The binder covers a surface of superoxide dismutase where helices and loops bring aromatic side chains together with histidines and other polar groups. It is a 75-residue minibinder that faces this surface mainly with its second and third helices. All structures and binding outcomes described here come from computation, and none has been measured.

Target sequence: MTHTLPALPYSLDALEPYISSQTLSFHHGKHHNTYIQKLNELIQDSELDNKSLEEILVSTFNKPNEVTLFNNAAQVWNHSFYWQCMTPESSDHPNPSGRLMEKINTDFGSFASFLDKFKQAGLTQFGSGWAWLVLDNGVLKVTKTSNADLPLVHGQQALLTMDVWEHAYYLDYQNRRGDYINTYLEKLVNWDFVESNLAKAK

Starting binder, the first lead: GIFEKLIKLLSRFMKKIEGFSPERKAKYIKEVGDILDYKIEKIANHPGVTINDLEMRLLDLEMQMETYYEIIKKQ

Predicted complex (target, then binder):
Amino acid sequence: MTHTLPALPYSLDALEPYISSQTLSFHHGKHHNTYIQKLNELIQDSELDNKSLEEILVSTFNKPNEVTLFNNAAQVWNHSFYWQCMTPESSDHPNPSGRLMEKINTDFGSFASFLDKFKQAGLTQFGSGWAWLVLDNGVLKVTKTSNADLPLVHGQQALLTMDVWEHAYYLDYQNRRGDYINTYLEKLVNWDFVESNLAKAK
Amino acid sequence: GIFEKLIKLLSRFMKKIEGFSPERKAKYIKEVGDILDYKIEKIANHPGVTINDLEMRLLDLEMQMETYYEIIKKQ
């Protein structure tokens, strides 16, 4: 099975001024695309060539001889998910609503408490990685993962992710990761997508 | 190992920018130096980083170095 680079859900300049078209061009066209190319090379002529991305992740996770394949497959998954977590229309829906907001209030105490935990996860994700909102055995939690690691292989359902690899923000924010995180949460999150992920939860 | 791969990567791009003006070379070296220092600072503060983690980060550095090359080349 040949995995392909999914189209961005919006134009390259749609997230301006918060994420530059230059950043999206390289982040999607070079970084995400490179992970897809390496994934396809690694599965060529193997048992995994006919498997879905999630099947590849589950079958390669925690196997020392499969770490390279896992890491590239995981970055493909993470980036495909990340693009959907943002929208140029965030100002129309700046906060969660409905069942998602009720669940956030229940599990975190308030939306403000959730935001603080998510900011701290992004700020304290040592080195490169991802911050997440997940559903874990019926409870919303904020997590963070190093490098390519992701909730799927830990029995958690991802609802929202934020990329804190340097390639996600460095052209626009340099070492000011905190400014990127604040902007992401205030201006970019696609709360409708997060709501839809919660609605699909088992 | 990883250090040897980093040196080869740095050498390859230093050769690639030989045709740049002195101003463009200086800008490229500064941008790459800055991001490399930032990445090293993040690694140095987390001693549990595995060799596979470092290989992913080296790939990412290579992609960012190519990005800076293309941006500065067009200026």
């Amino acid at each position: 099975m040949t995995h392909t680079l999914p189209a961005l859900p919006y134009s390259l300049d749609a997230l301006e001024p918060y994420i530059s078209s230059q950043t999206l061009s390289f982040h999607h066209g070079k970084h995400h695309n490179t992970y897809i190319q390496k994934l396809n090379e690694l599965i060529q002529d193997s048992e995994l060539d006919n498997k879905s991305l999630e099947e590849i992740l589950v079958s390669t996770f925690n196997k020392p001889n499969e770490v390279t394949l896992f890491n590239n497959a995981a970055q493909v998954w993470n980036h495909s998910f990340y693009w959907q977590c943002m929208t140029p229309e965030s100002s129309d829906h700046p906060n969660p609503s409905g069942r998602l907001m009720e669940k956030i209030n229940t599990d975190f105490g308030s939306f403000a408490s959730f935001l603080d935990k998510f900011k701290q996860a992004g700020l304290t994700q040592f080195g490169s990685g991802w911050a997440w909102l997940v559903l874990d055995n019926g409870v919303l939690k904020v997590t963070k993962t190093s490098n390519a690691d992701l909730p799927l292989v830990h029995g958690q359902q991802a609802l929202l992710t934020m990329d804190v690899w340097e390639h996600a923000y460095y052209l626009d924010y340099q070492n000011r990761r905190g400014d990127y995180i604040n902007t992401y949460l205030e201006k970019l999150v696609n709360w409708d997508f997060v709501e839809s992920n919660l609605a699909k939860a088992k | 190992g990883i250090f040897e791969k980093l040196i080869k990567l740095l050498s390859r791009f230093m050769k690639k920018i030989e045709g740049f003006s002195p101003e463009r070379k200086a800008k490229y070296i500064k941008e790459v130096g800055d991001i490399l220092d930032y990445k090293i600072e993040k690694i140095a503060n987390h001693p549990g980083v595995t060799i596979n983690d470092l290989e992913m980060r080296l790939l990412d550095l290579e992609m960012q170095m190519e990005t800076y090359y293309e941006i500065i080349k067009k200026q």

## Step 1: I43F

It seems that I43F, in helix 2, is inconsequential for predicted binding. The binder's Ile43 only grazes target Phe126, and the larger phenylalanine finds no lasting partner. The mutation is not kept.

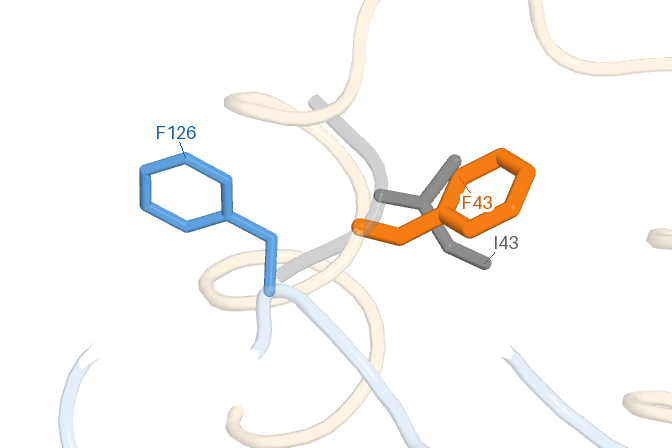
I43F beside target Phe126, with the old side chain gray, the new one orange and target residues blue. Here and below, any dashes link polar atoms that lie close in one sampled model; the text counts only contacts that most of the models share.

## Step 2: R57A

Under R57A, in helix 3, predicted binding is better. Arginine hydrogen-bonds to target Asn147 and lies against Trp165, whereas alanine makes no stable contact. Nearby binder residues rearrange: Asp60 gains a hydrogen bond to the backbone of target His167, Asp53 shifts its packing from Asn147 to Phe126, and Met56 moves from Asn71 to Asn147. Arginine may have hindered this arrangement, perhaps through its charged tip. This design becomes the current lead.

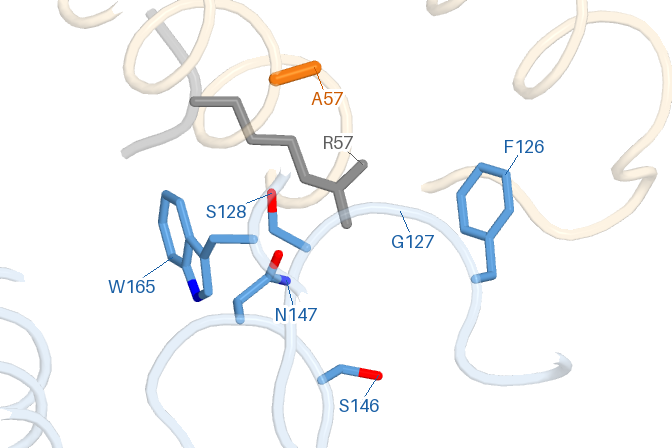
R57A with target Phe126, Ser128, Asn147 and Trp165.

## Step 3: Y68F

Should Y68F be made, recognition of the target is expected to deteriorate. Tyr68, in binder helix 3, rests against target Leu171, while phenylalanine meets Tyr170 instead. Losing the polar group may let the ring settle in a less useful position. Tyrosine stays.

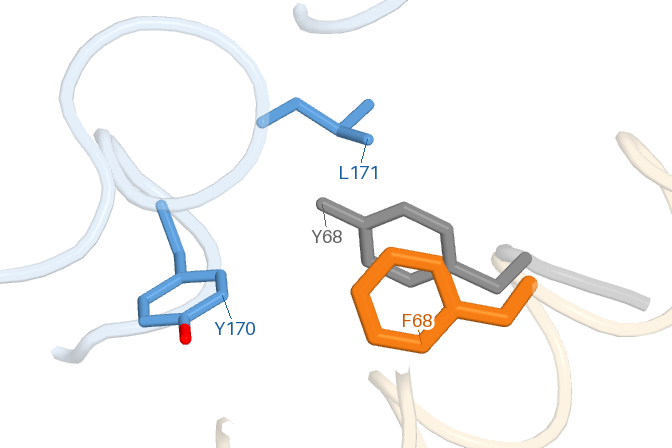
Y68F with target Tyr170 and Leu171.

## Step 4: L59Y

It seems that L59Y, placed in the current lead, is unfavorable to modelled binding. Leucine in helix 3 contacts target Trp165, but tyrosine touches Tyr35 instead, and binder Lys39 loses its packing with target Glu166. The bulkier ring probably fits poorly beside the tryptophan, and leucine is retained.

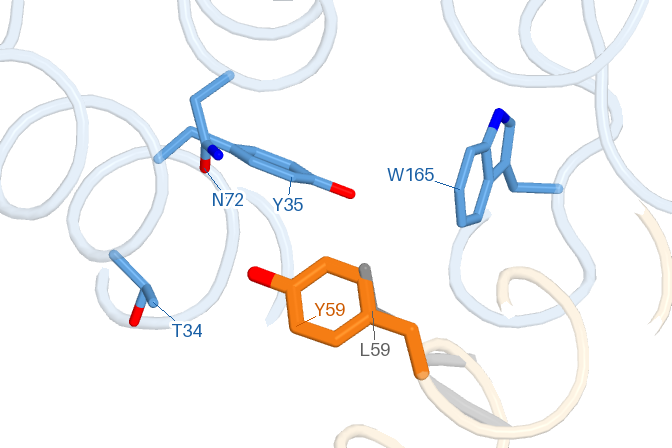
L59Y with target Thr34, Tyr35, Asn72 and Trp165.

## Step 5: I71Q

Under I71Q, predicted binding is much worse. Near the end of helix 3, isoleucine nestles among target Gln22, Phe26 and Leu171. Glutamine keeps only Gln22, suggesting that a polar amide cannot replace hydrocarbon against the hydrophobic pair. A new hydrogen bond from binder Asn52 to target Asn71 does not compensate, and the mutation is dropped.

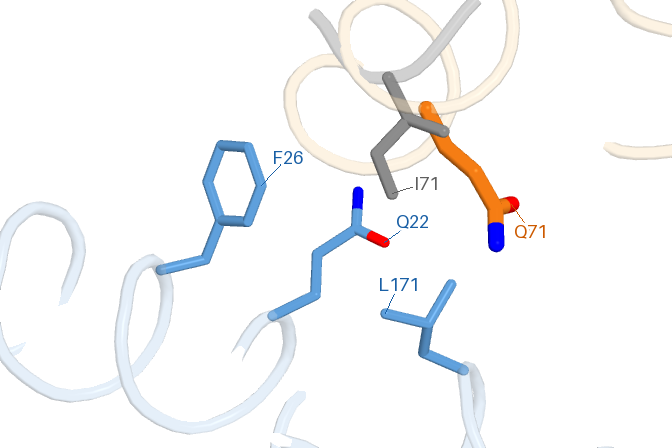
I71Q with target Gln22, Phe26 and Leu171.

## Step 6: Y68W

Should Y68W be made, recognition is predicted to continue essentially unaltered. Tryptophan preserves the contact with target Leu171 that tyrosine makes and phenylalanine loses. Reaching that leucine, possibly helped by a polar group on the ring, may be what matters. The current lead keeps Tyr68.

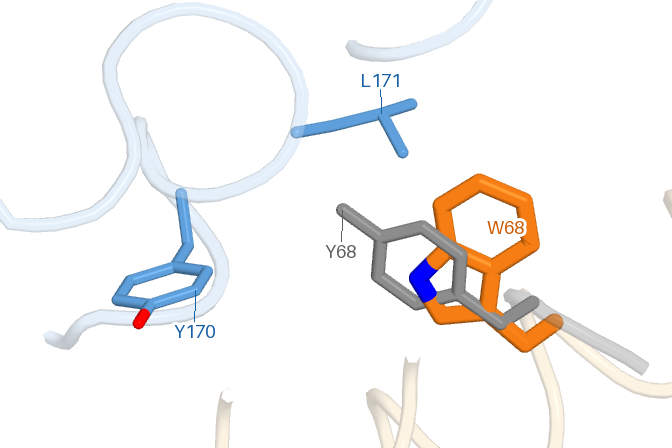
Y68W with target Tyr170 and Leu171.

## Step 7: H46E

It seems that H46E, in the loop between helices 2 and 3, is unfavorable to computed binding. Both side chains touch target Phe126, so the contacts do not explain the decline. A negative charge may be unwelcome beside this aromatic ring. Histidine remains.

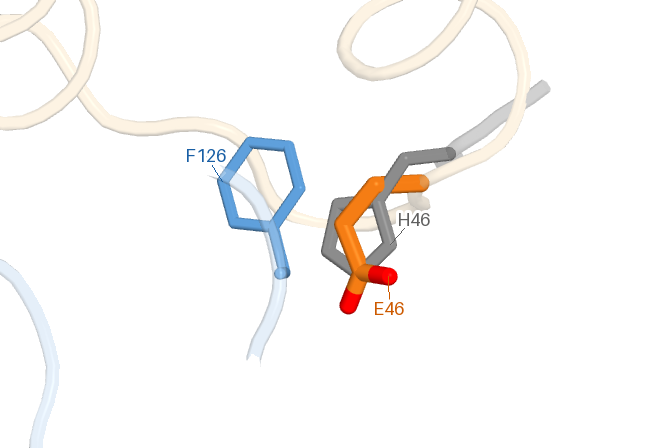
H46E beside target Phe126.

## Step 8: D60I

Under D60I, modelled binding is far worse. Asp60, in binder helix 3, hydrogen-bonds to both the side chain and backbone of target His167 and touches Trp165. Isoleucine keeps only the Trp165 contact, and binder Asp53 also loses its hydrogen bond to target Asn147. The aspartate's polar interactions apparently outweigh any repulsion from nearby target Glu166. The mutation is discarded.

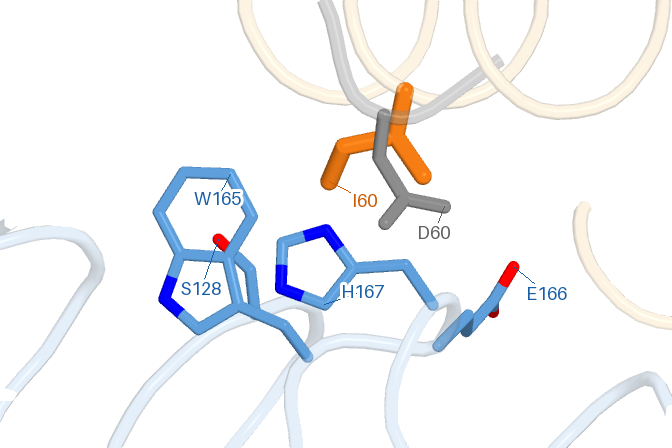
D60I with target Ser128, Trp165, Glu166 and His167.

## Step 9: T67D

Should T67D be made, recognition is expected to improve. Threonine in helix 3 touches target Phe26, and aspartate keeps that contact while reaching His31 and hydrogen-bonding to it. Further hydrogen bonds form from binder Asp60 to target Ser128 and the Glu166 backbone, and from binder Gln64 to Glu166. The new carboxylate plausibly helps seat the whole helix. The current lead now carries R57A and T67D.

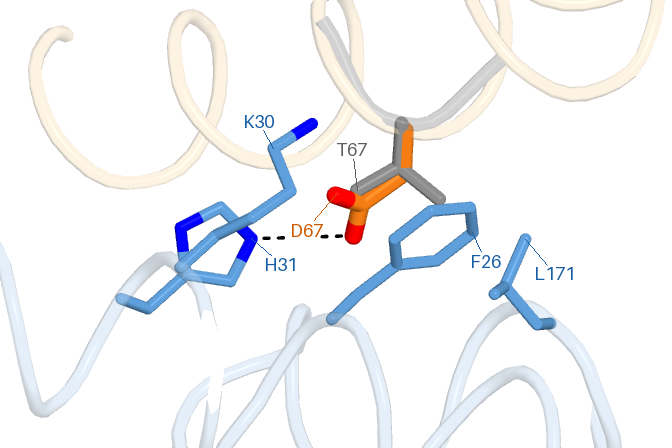
T67D with target Phe26, Lys30, His31 and Leu171.

## Step 10: A57M

It seems that A57M makes little difference to predicted binding. Methionine reaches target Phe126, which alanine does not, without evident benefit. Because a long neutral side chain is tolerated, length alone is unlikely to have been arginine's drawback. Alanine is kept.

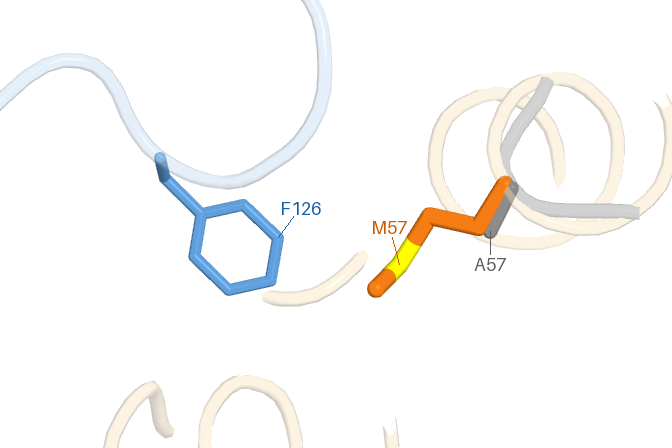
A57M beside target Phe126.

## Step 11: I43V

Under I43V, computed binding is largely unaffected. Valine, like isoleucine, only brushes target Phe126. Together with I43F, this suggests that hydrophobic size matters little at this peripheral position. Ile43 stays in the binder.

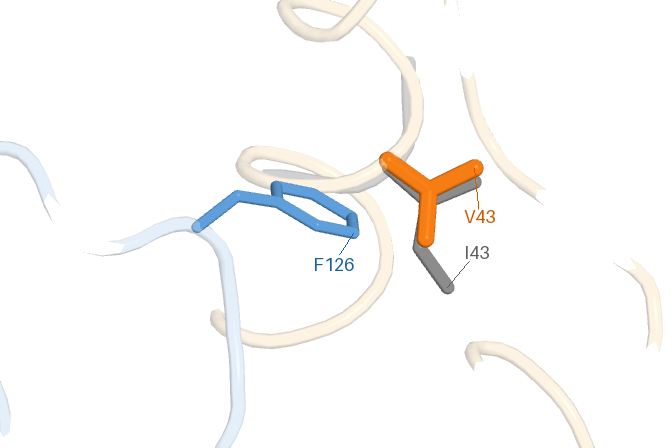
I43V beside target Phe126.

## Step 12: R24Q

Should R24Q be made, recognition is predicted to remain about the same. Neither side chain at this helix 2 position engages the target consistently, so removing the charge has little interface to affect. The current lead is unchanged.

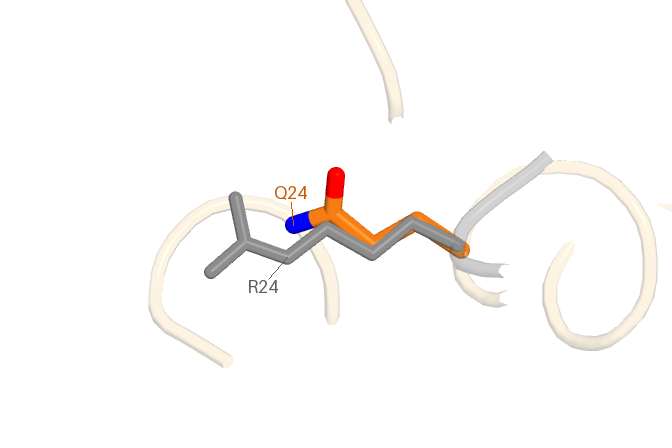
R24Q, with no target residue near enough to be drawn.

## Step 13: H46N

It seems that H46N is of little consequence for modelled binding. Asparagine maintains histidine's contact with target Phe126. The ring thus appears dispensable, which fits the idea that glutamate's charge caused the earlier decline. The mutation is not carried forward.

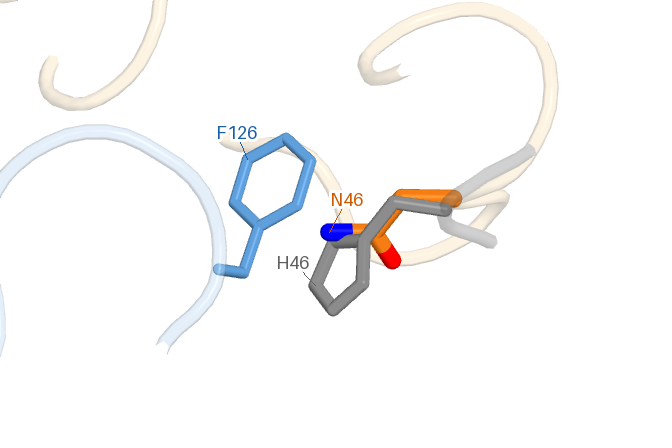
H46N beside target Phe126.

## Step 14: E70A

Under E70A, predicted binding hardly changes. Glutamate and alanine both touch target Phe26 from helix 3, suggesting that the base of the side chain suffices and the carboxylate adds little. Glutamate is retained.

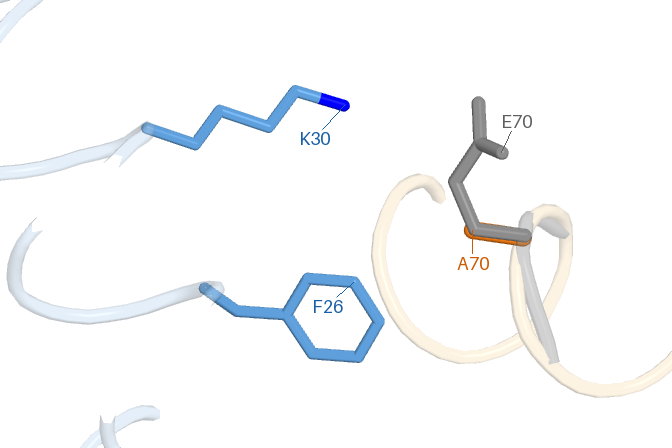
E70A with target Phe26 and Lys30.

## Step 15: E70N

Should E70N be made, recognition is expected to stay much as it is. Asparagine also meets target Phe26, so acidic, small and neutral polar side chains all appear acceptable here. The current lead stands.

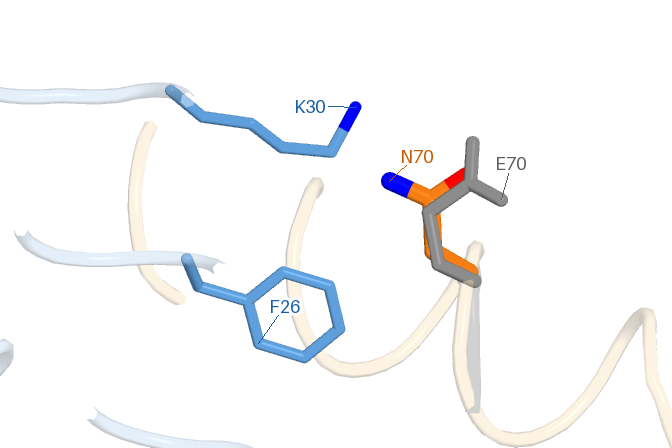
E70N with target Phe26 and Lys30.

## Step 16: D60H

It seems that D60H is strongly unfavorable to predicted binding. Histidine retains aspartate's hydrogen bonds to target Ser128 and His167 but loses the one to the Glu166 backbone. Around it, binder Leu59 parts from target Trp165, Met63 parts from His167, and Gln64 no longer hydrogen-bonds to Glu166. As with isoleucine, a bulkier side chain lacking the carboxylate appears to unsettle the site. Aspartate stays.

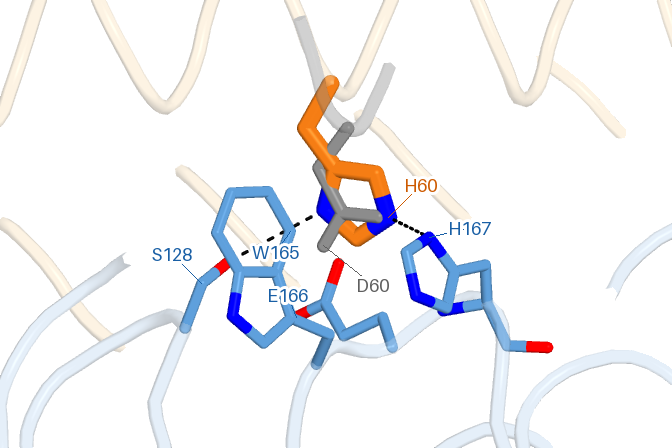
D60H with target Ser128, Trp165, Glu166 and His167.

## The resulting design

The best design combines R57A and T67D. It is predicted to bind far better than the starting binder, with a confidently modelled interface.

Final sequence: GIFEKLIKLLSRFMKKIEGFSPERKAKYIKEVGDILDYKIEKIANHPGVTINDLEMALLDLEMQMEDYYEIIKKQ

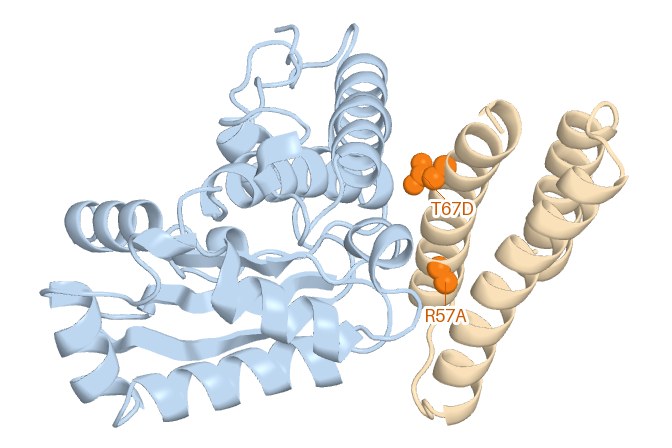
The final complex, with the target pale blue, the binder pale orange and side chains that differ from the start as orange spheres.

## What the target favors

The predictions favor a binder whose helix 3 presents short acidic side chains to the target's histidines: Asp60 to His167 and its surroundings, and Asp67 to His31. Flanking these, they favor leucine at binder position 59 against target Trp165, tyrosine or tryptophan at 68 against Leu171, and hydrophobic isoleucine at 71 against Phe26 and Leu171. From helix 2, Tyr38 hydrogen-bonds to target Tyr169, and Lys39 and Lys42 form salt bridges with Glu166, although no mutation tests their importance.

Binder position 57 fares better with alanine or methionine than with arginine, while 24, 43 and 70 tolerate the substitutions tried. The predictions argue against glutamate at 46, tyrosine at 59 and phenylalanine at 68, and most strongly against replacing Asp60 with a bulkier residue or Ile71 with polar glutamine.